Interviewer: The binder covers a largely helical face of an HPt domain-containing protein from Neosynechococcus sphagnicola.

The target sequence is: MQEPSHQNDPPSENPINWEFLHQLSDGDTEFQMELLDVFVTDTQSNLDLIKTAIAAQDCRGVEQSAHRIKGASGSLGITAMQSVAATLEDQARDQQLTDAIELLSRLEWLLQTVEAAGSLAS

The starting nanobody is: QVQLVESGGGLVQPGGRLRLSCAASGFTFGFAEMQWYRQSPGTERELVAAIDAPGDWTDYGDSVKGRFTISRDNAKTTVYLEMNSLKPEDTATYYCSAWVLFTEYWGRGTQVTVSS

A model of the two together, with the target as the first chain:
Amino acid sequence: MQEPSHQNDPPSENPINWEFLHQLSDGDTEFQMELLDVFVTDTQSNLDLIKTAIAAQDCRGVEQSAHRIKGASGSLGITAMQSVAATLEDQARDQQLTDAIELLSRLEWLLQTVEAAGSLAS
Amino acid sequence: QVQLVESGGGLVQPGGRLRLSCAASGFTFGFAEMQWYRQSPGTERELVAAIDAPGDWTDYGDSVKGRFTISRDNAKTTVYLEMNSLKPEDTATYYCSAWVLFTEYWGRGTQVTVSS
């Protein structure tokens, strides 16, 4: 099966920094899975808000929801999502939504990868 | 009680240097993405710098890239902003911010004034 057709290939490696999460959780696998489950749910909600905000040309709404994804990603060491969310936030702050659909699609793909990786580790 | 206490602000001449500190308490610092924001009168608050919880990823606002450096010391539960080559345009109140998983917290800010 071929990867998505986006110009920036998604990482082929696991996006989760397990070493960081293990150190942070003192090796508590149950806590790690709870954190990832909450992250997936929270981020999906923010992605849905971004989708709605793009359709409404609501740059402030895109900026605010991207900011939340960036923060949660950075707190959990999920660098790929943090980087894409930071780009989307910056562009929305500058009232530039030209790339917003592409960045949203990249975040959606990355979130699916995080969810899959979390499920395999449990 | 989450607390973020900024210090190190002040008056400095153009081309000068300052180092801001943000002492954090009341949460697990290792879960925190730390950020510096600034706000000038009549403007919206803007990102200056960010550092992720592992300390491996940083981001900077375009206007400060190459001049400012964010770093963290987890043993001291403190984040720093080293500001070099300061310009009058850097005059603002600087705020420390922390994302602790899913909640964002803010400090009270410290004033930086760049003026001759």
């Amino acid at each position: 099966m071929q990867e998505p057709s986006h110009q920036n290939d998604p990482p082929s490696e696991n996006p989760i920094n397990w070493e960081f999460l293990h150190q942070l959780s003192d090796g508590d696998t149950e806590f790690q899975m709870e954190l990832l489950d909450v992250f997936v749910t929270d981020t999906q909600s923010n992605l849905d808000l971004i989708k709605t905000a793009i359709a409404a040309q609501d740059c402030r709404g895109v900026e605010q929801s991207a900011h939340r994804i960036k923060g949660a990603s950075g707190s959990l060491g999920i660098t790929a999502m943090q980087s894409v969310a930071a780009t989307l936030e910056d562009q929305a702050r500058d009232q530039q939504l030209t790339d917003a659909i592409e960045l949203l699609s990249r975040l959606e793909w990355l979130l699916q990868t995080v969810e899959a990786a979390g499920s395999l580790a449990s | 009680q989450v607390q973020l206490v900024e210090s190190g602000g002040g008056l400095v001449q153009p081309g000068g240097r300052l180092r801001l500190s943000c002492a954090a308490s009341g949460f697990t610092f290792g879960f925190a993405e730390m950020q510096w924001y600034r706000q000038s009168p009549g403007t919206e608050r803007e990102l200056v710098a960010a550092i992720d919880a592992p300390g491996d990823w940083t981001d900077y606002g375009d206007s400060v890239k190459g001049r400012f450096t964010i770093s963290r010391d987890n043993a001291k539960t403190t984040v720093y902003l080293e500001m070099n080559s300061l310009k009058p345009e850097d005059t603002a109140t600087y705020y420390c911010s922390a994302w602790v998983l899913f909640t964002e917290y803010w400090g009270r800010g410290t004033q930086v004034t760049v003026s001759s």

What does that surface offer?

Designer: The target has a hydrophobic patch around F20, L24 and L35, a stretch of small residues including G71, A72, G74 and S75, and a more polar flank from T79 to D90. All three of the binder's CDR loops reach it. Numbering is sequential along each chain, rather than by an antibody scheme. Every structure and binding effect here is a computed prediction, not a laboratory measurement.

Interviewer: What happens with Q35->D + A53->Q, in the binder's CDR1 and CDR2?

Designer: Predicted affinity falls sharply, and the binder cannot be placed reliably. Binder Q35 only grazes target H67 and K70, while A53 fits against target F20 and S75 and shares a backbone hydrogen bond with G74. Glutamine may crowd that spot, though the new aspartate could contribute too.

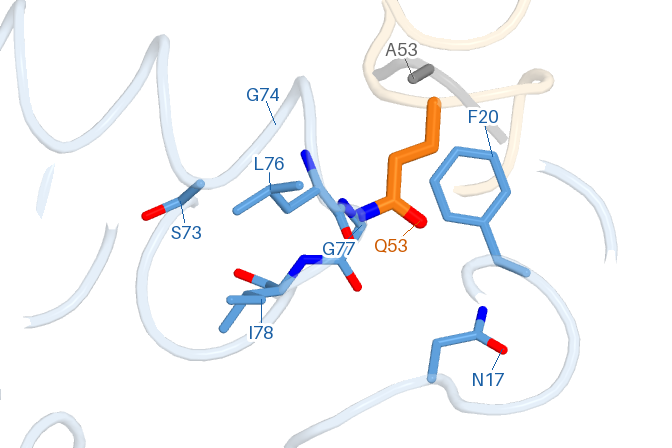
A53->Q laid onto the earlier design's pose near target F20 and G74, with the old side chain gray, the new one orange and target residues blue. Here and below, any dashes link polar atoms that lie close in one sampled model; the description keeps to bonds found in a majority of the models.

Interviewer: And W57->M in CDR2 + L101->K in CDR3?

Designer: The pair is predicted to destabilize the complex greatly, leaving no trustworthy arrangement. Binder W57 lies across target T79, Q82, S83 and A86, and binder L101 touches L35 and L76. Losing the broad ring or bringing a charge to those leucines could each be responsible.

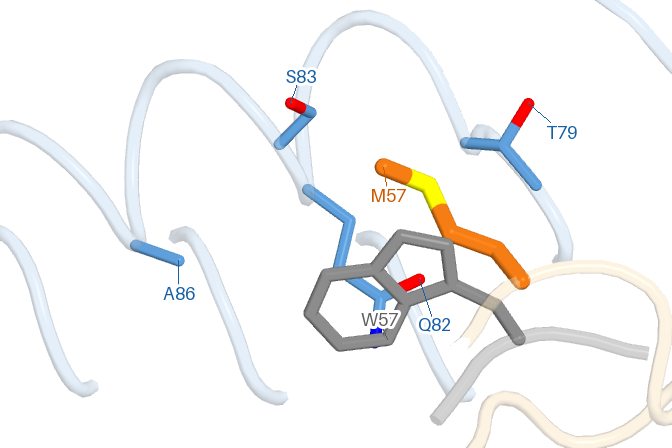
W57->M beside target T79, Q82, S83 and A86.

Interviewer: What about G30->P, in CDR1?

Designer: Predicted affinity is lower. Glycine brushes target F20 and L24, and proline brushes only F20. Next door, binder F31 shifts toward target F20 and Q23, losing its backbone hydrogen bond to S75 and its contact with the target's own F31. Proline's restricted backbone may suit this version of the loop poorly.

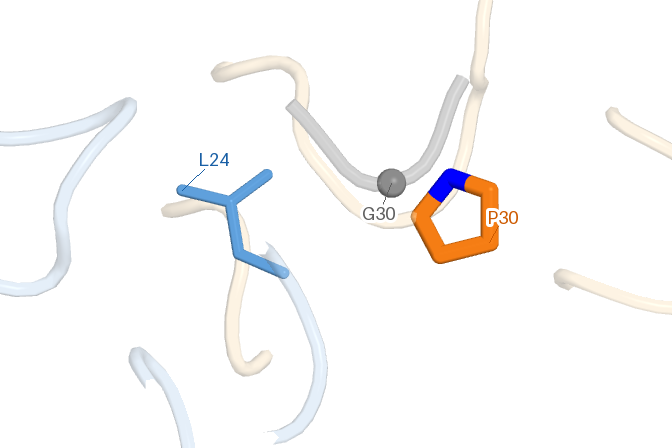
G30->P near target L24.

Interviewer: How does P54->Y fare in CDR2?

Designer: Predicted affinity drops steeply, with no dependable model of the complex. The binder's proline nestles against target F20 and G77. Tyrosine is much larger and frees the backbone, so it probably disturbs both the fit and the turn.

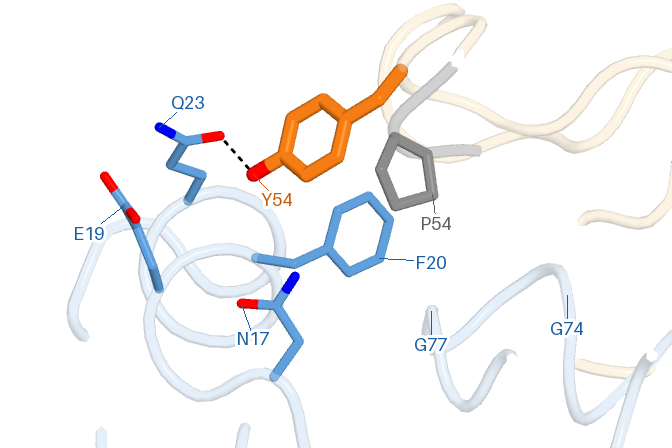
P54->Y near target N17, F20 and G77.

Interviewer: What comes of D52->L + D59->Y, both in CDR2?

Designer: Predicted affinity is far lower, and the binder's position becomes uncertain. Binder D52 rests on target G74, and binder D59 sits near the like charge of target D90. Removing that repulsion sounds useful, but any benefit is hidden in a pair that adds bulk and sheds polarity.

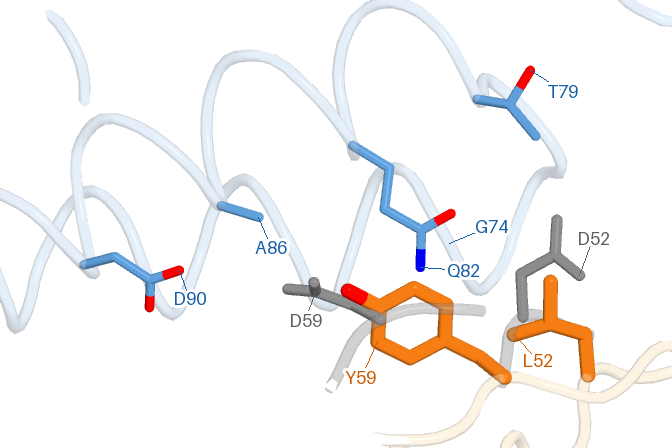
D52->L + D59->Y near target G74, Q82 and D90.

Interviewer: What does A53->V do alone?

Designer: It is predicted to destabilize the complex severely, and no reliable placement emerges. Valine adds just two methyl groups, but branches right beside the backbone that bonds to target G74. Together with the glutamine design, this suggests little spare room against target F20 and S75.

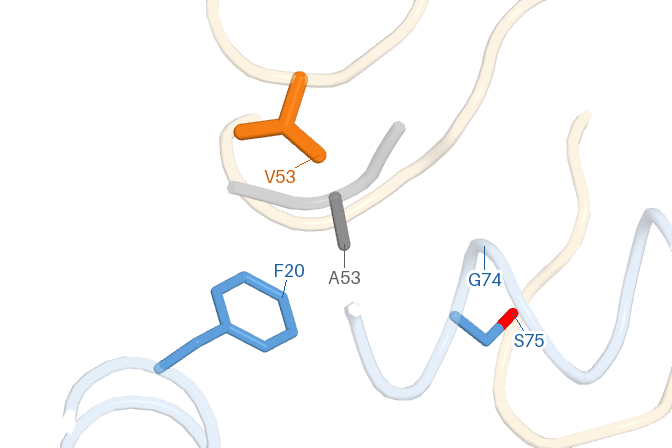
A53->V beside target F20, G74 and S75.

Interviewer: And D59->H in CDR2 + W99->L in CDR3?

Designer: Predicted affinity falls a long way, again without a credible arrangement. In the working design, binder W99 hydrogen-bonds to target H67 and covers R68 and G71, while D59 is near target D90. With no new contacts to inspect, the loss cannot be assigned to either substitution.

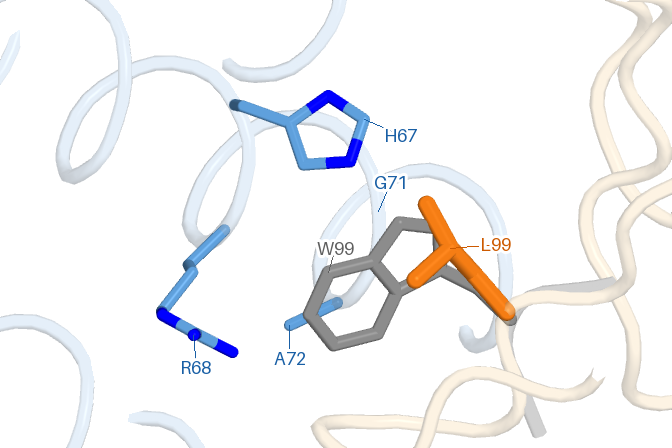
W99->L beside target H67, R68, G71 and A72.

Interviewer: What about D56->P in CDR2 + L101->M in CDR3?

Designer: Predicted affinity is much lower, and the binding geometry is unresolved. Binder D56 hardly reaches target N17, but proline could distort its loop. Methionine keeps position 101 hydrophobic, though it may fit target L35 and L76 differently.

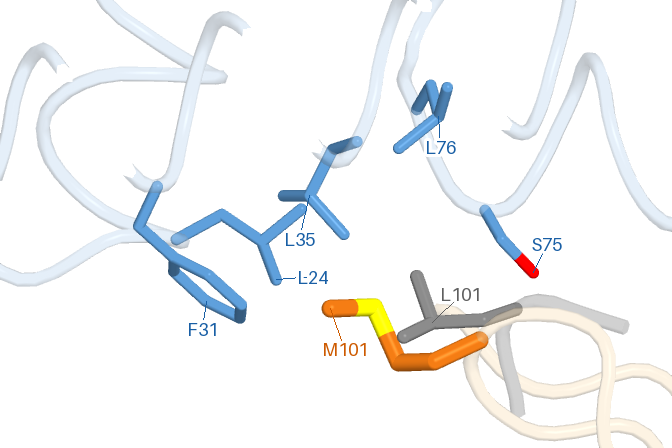
L101->M near target L35, S75 and L76.

Interviewer: How do F31->L + E33->M turn out in CDR1?

Designer: Predicted affinity rises, and this becomes the working design. Leucine keeps the contact with target L24 and the backbone bond to S75, while letting go of target F31. Methionine gives up glutamate's hydrogen bond to target Q82 but extends from G74 to K70 and G71. Glycines leave the helix exposed, which plausibly suits a flexible nonpolar chain. Binder W57 also gains a hydrogen bond to target S83. The two substitutions share the credit.

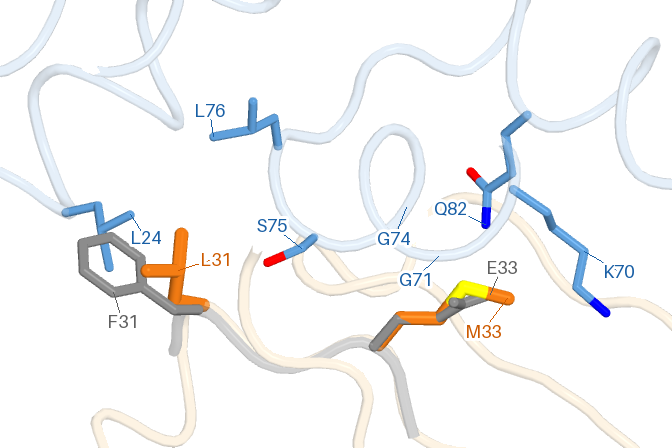
F31->L + E33->M near target L24, K70, G71 and G74.

Interviewer: What follows from L31->I in CDR1 + F102->Y in CDR3?

Designer: Predicted affinity is about level, so the working design stays. Isoleucine adds contacts with target L35 and L76. Tyrosine leaves target V38 and F39, reaches R68 and I69, and hydrogen-bonds to T43. Binder L101 meanwhile loses target L35, so gains and losses may cancel.

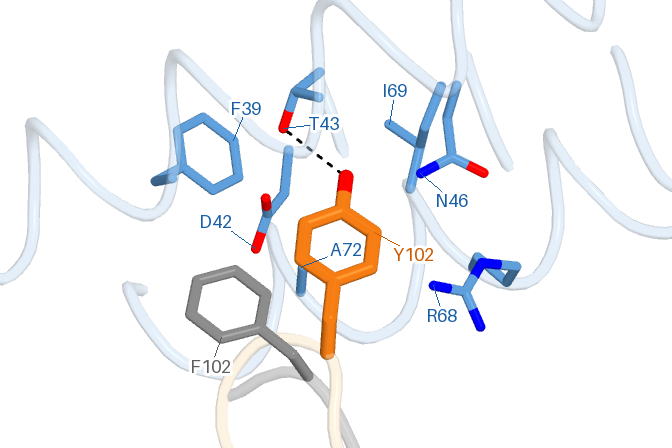
F102->Y among target F39, D42, T43 and R68.

Interviewer: And G30->Y in CDR1 + D56->N in CDR2?

Designer: These are predicted to destabilize the complex. Tyrosine makes firmer contact with target L24 than glycine does, and asparagine remains at the fringe of target N17. Binder W57 loses its hydrogen bond to target S83, which may matter, but the contacts give no clear explanation.

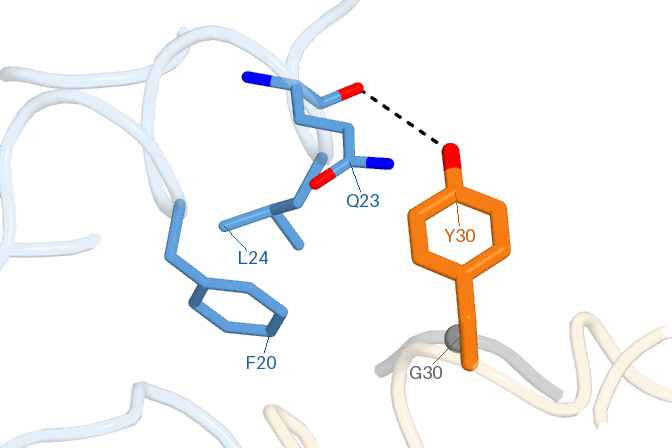
G30->Y near target F20, Q23 and L24.

Interviewer: What about L31->G in CDR1 + L101->R in CDR3?

Designer: Predicted affinity hardly moves, and neither is kept. Glycine withdraws most contact with target L24 and loses the bond to S75. Arginine trades target L76 for F31, keeping L35 and its own backbone bond to S75. Its long chain may use space that leucine 31 vacates, so a charge at 101 is tolerable in at least this setting.

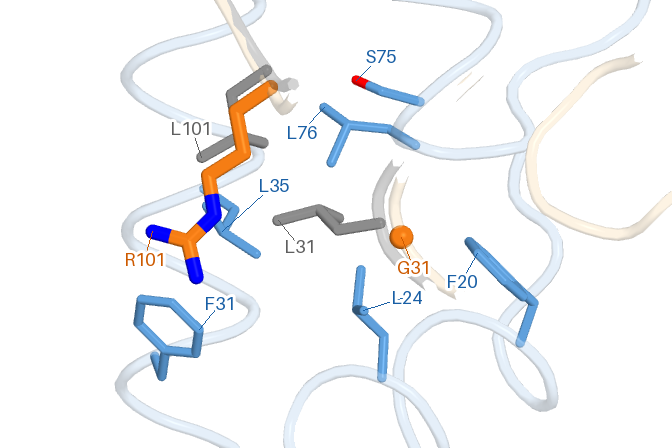
L31->G + L101->R near target L24, F31, L35 and S75.

Interviewer: How does G30->M + M33->T fare in CDR1?

Designer: Predicted affinity plunges. Methionine 30 reaches target Q23 and L24, but threonine 33 loses K70 and only skims G71 and G74. The salt bridge from binder E44 to target R60 also disappears. Threonine is probably too short to cover the helix, although the change at 30 may share the blame.

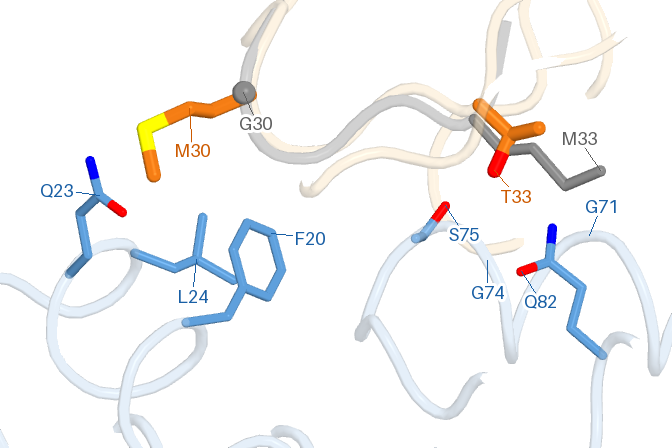
G30->M + M33->T near target Q23, L24, G71 and G74.

Interviewer: What does D52->G do in CDR2?

Designer: Predicted affinity is far lower. Aspartate sits against target G74, whereas glycine is scarcely in reach of G74 or Q82. Removing the side chain may leave a gap and loosen the loop. A new hydrogen bond from binder W99 to the backbone of target G71 does not make up for it.

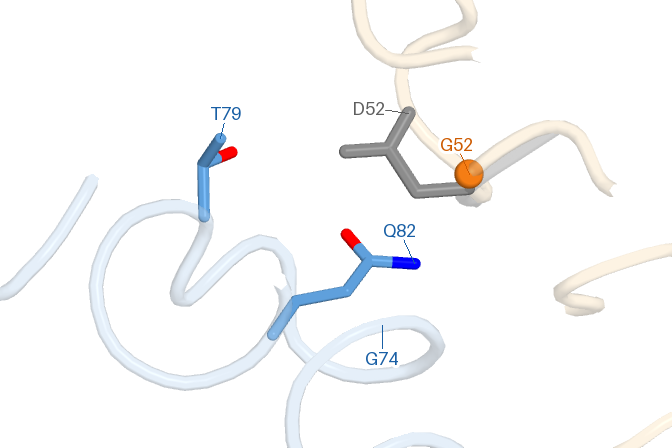
D52->G near target G74, T79 and Q82.

Interviewer: And L31->T in CDR1?

Designer: Predicted affinity falls. Threonine preserves the contact with target L24 and the backbone bond to S75, but binder L101 loses target L76, and binder D62 approaches the like charge of target D90. A hydroxyl may be unwelcome in this greasy patch. Size alone is a doubtful explanation, since glycine is tolerated alongside arginine 101.

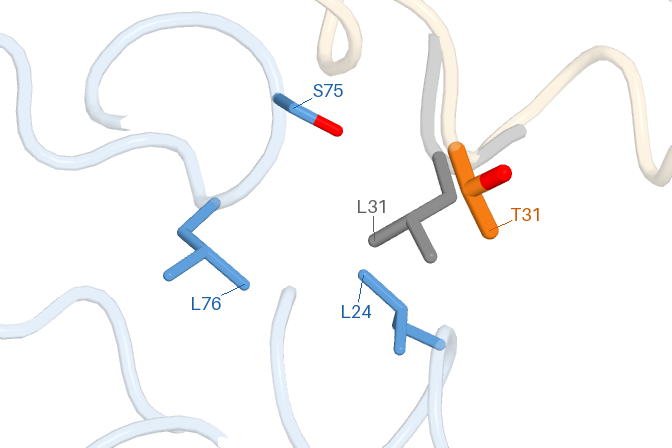
L31->T beside target L24, S75 and L76.

Interviewer: What comes of L31->M in CDR1 + D52->N in CDR2?

Designer: They are predicted to stabilize the complex, and both enter the working design. Methionine retains target L24 and the S75 bond while extending to L35. Asparagine stays on target G74 and adds hydrogen bonds to T79 and Q82. Its amide can donate as well as accept, which likely suits that polar flank. Neither substitution is tested alone.

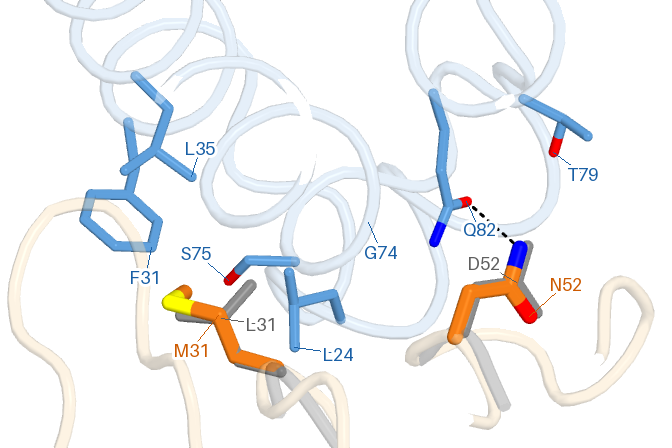
L31->M + D52->N near target L24, L35, T79 and Q82.

Interviewer: What about P54->L in CDR2 + L101->K in CDR3?

Designer: Predicted affinity declines sharply. Leucine 54 keeps target F20 but loses G77, and lysine 101 keeps L35 but loses L76. Binder M31 also loses its backbone bond to target S75. The tyrosine result makes losing proline a suspect, though lysine also appears in an earlier large drop.

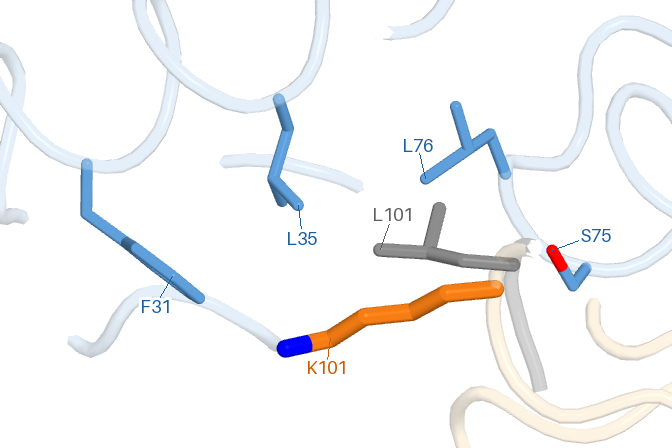
L101->K near target F31, L35, S75 and L76.

Interviewer: How does G30->P behave in the current working design?

Designer: Predicted affinity is essentially unchanged, and glycine stays. Both residues just brush target F20 and L24, and nothing else shifts. Proline's earlier cost comes with phenylalanine at binder position 31, so its effect seems to depend on the surrounding residues.

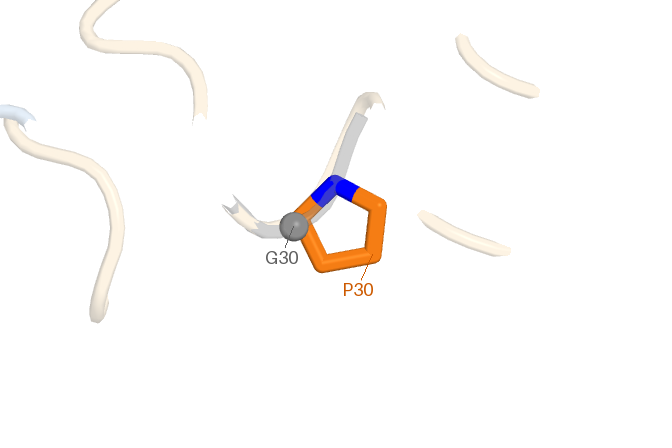
G30->P, with no target residue close enough to be drawn.

Interviewer: And W99->S in CDR3?

Designer: Predicted affinity is higher, and serine is carried forward. It gives up tryptophan's contacts with target H67 and R68, keeping only G71. However, binder L101 gains a backbone-to-backbone hydrogen bond with target A72, and binder F102 exchanges target V38 for T43. Removing bulk may let CDR3 settle closer to the helix. Leucine might not free enough room, but its design also changes position 59.

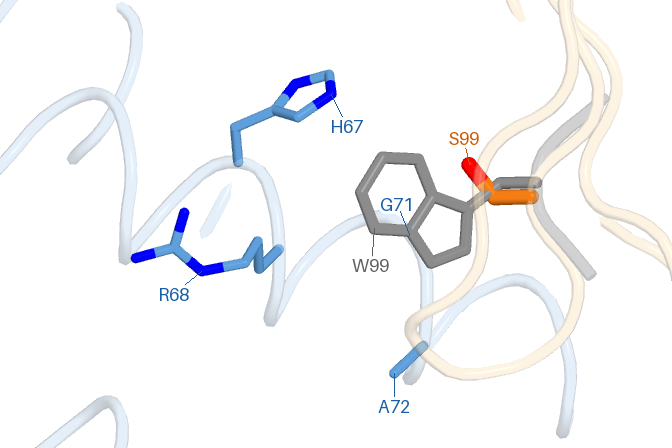
W99->S beside target H67, R68, G71 and A72.

Interviewer: Which design comes out best overall?

Designer: The one carrying F31->M + E33->M + D52->N + W99->S. Its predicted affinity is far higher than the starting design's, and its interface is modelled with confidence.

Its sequence is: QVQLVESGGGLVQPGGRLRLSCAASGFTFGMAMMQWYRQSPGTERELVAAINAPGDWTDYGDSVKGRFTISRDNAKTTVYLEMNSLKPEDTATYYCSASVLFTEYWGRGTQVTVSS

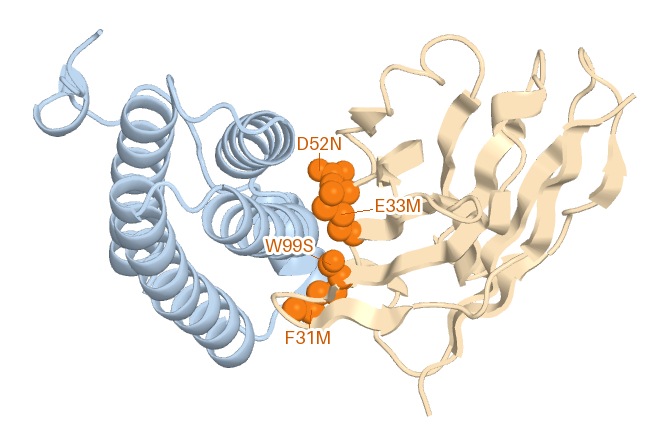
The final complex, with the target pale blue, the binder pale orange and side chains that differ from the start as orange spheres.

Interviewer: So what does this target want from a binder?

Designer: The predictions favor a close fit around target G71 to S75, anchored by backbone hydrogen bonds from binder positions 31, 53 and 101. They favor small alanine at 53 and proline at 54 against target F20, and small serine at 99 over G71. The best combination has flexible methionines at 31, reaching target L24 and L35, and at 33, lying along K70 and G74, with an amide at 52 bonding to Q82. It retains binder W57 across the polar flank, L101 against target L76 and an aromatic ring at 102 near D42 and A72, though none of those three is tested alone.

The predictions argue against enlarging binder positions 53 or 54, stripping the side chain from 52 and putting threonine at 31. Less certainly, they disfavor shortening 33, adding bulk at 30 and placing lysine at 101. Above all, they favor side chains that fill the available space while letting the loop backbones approach the target.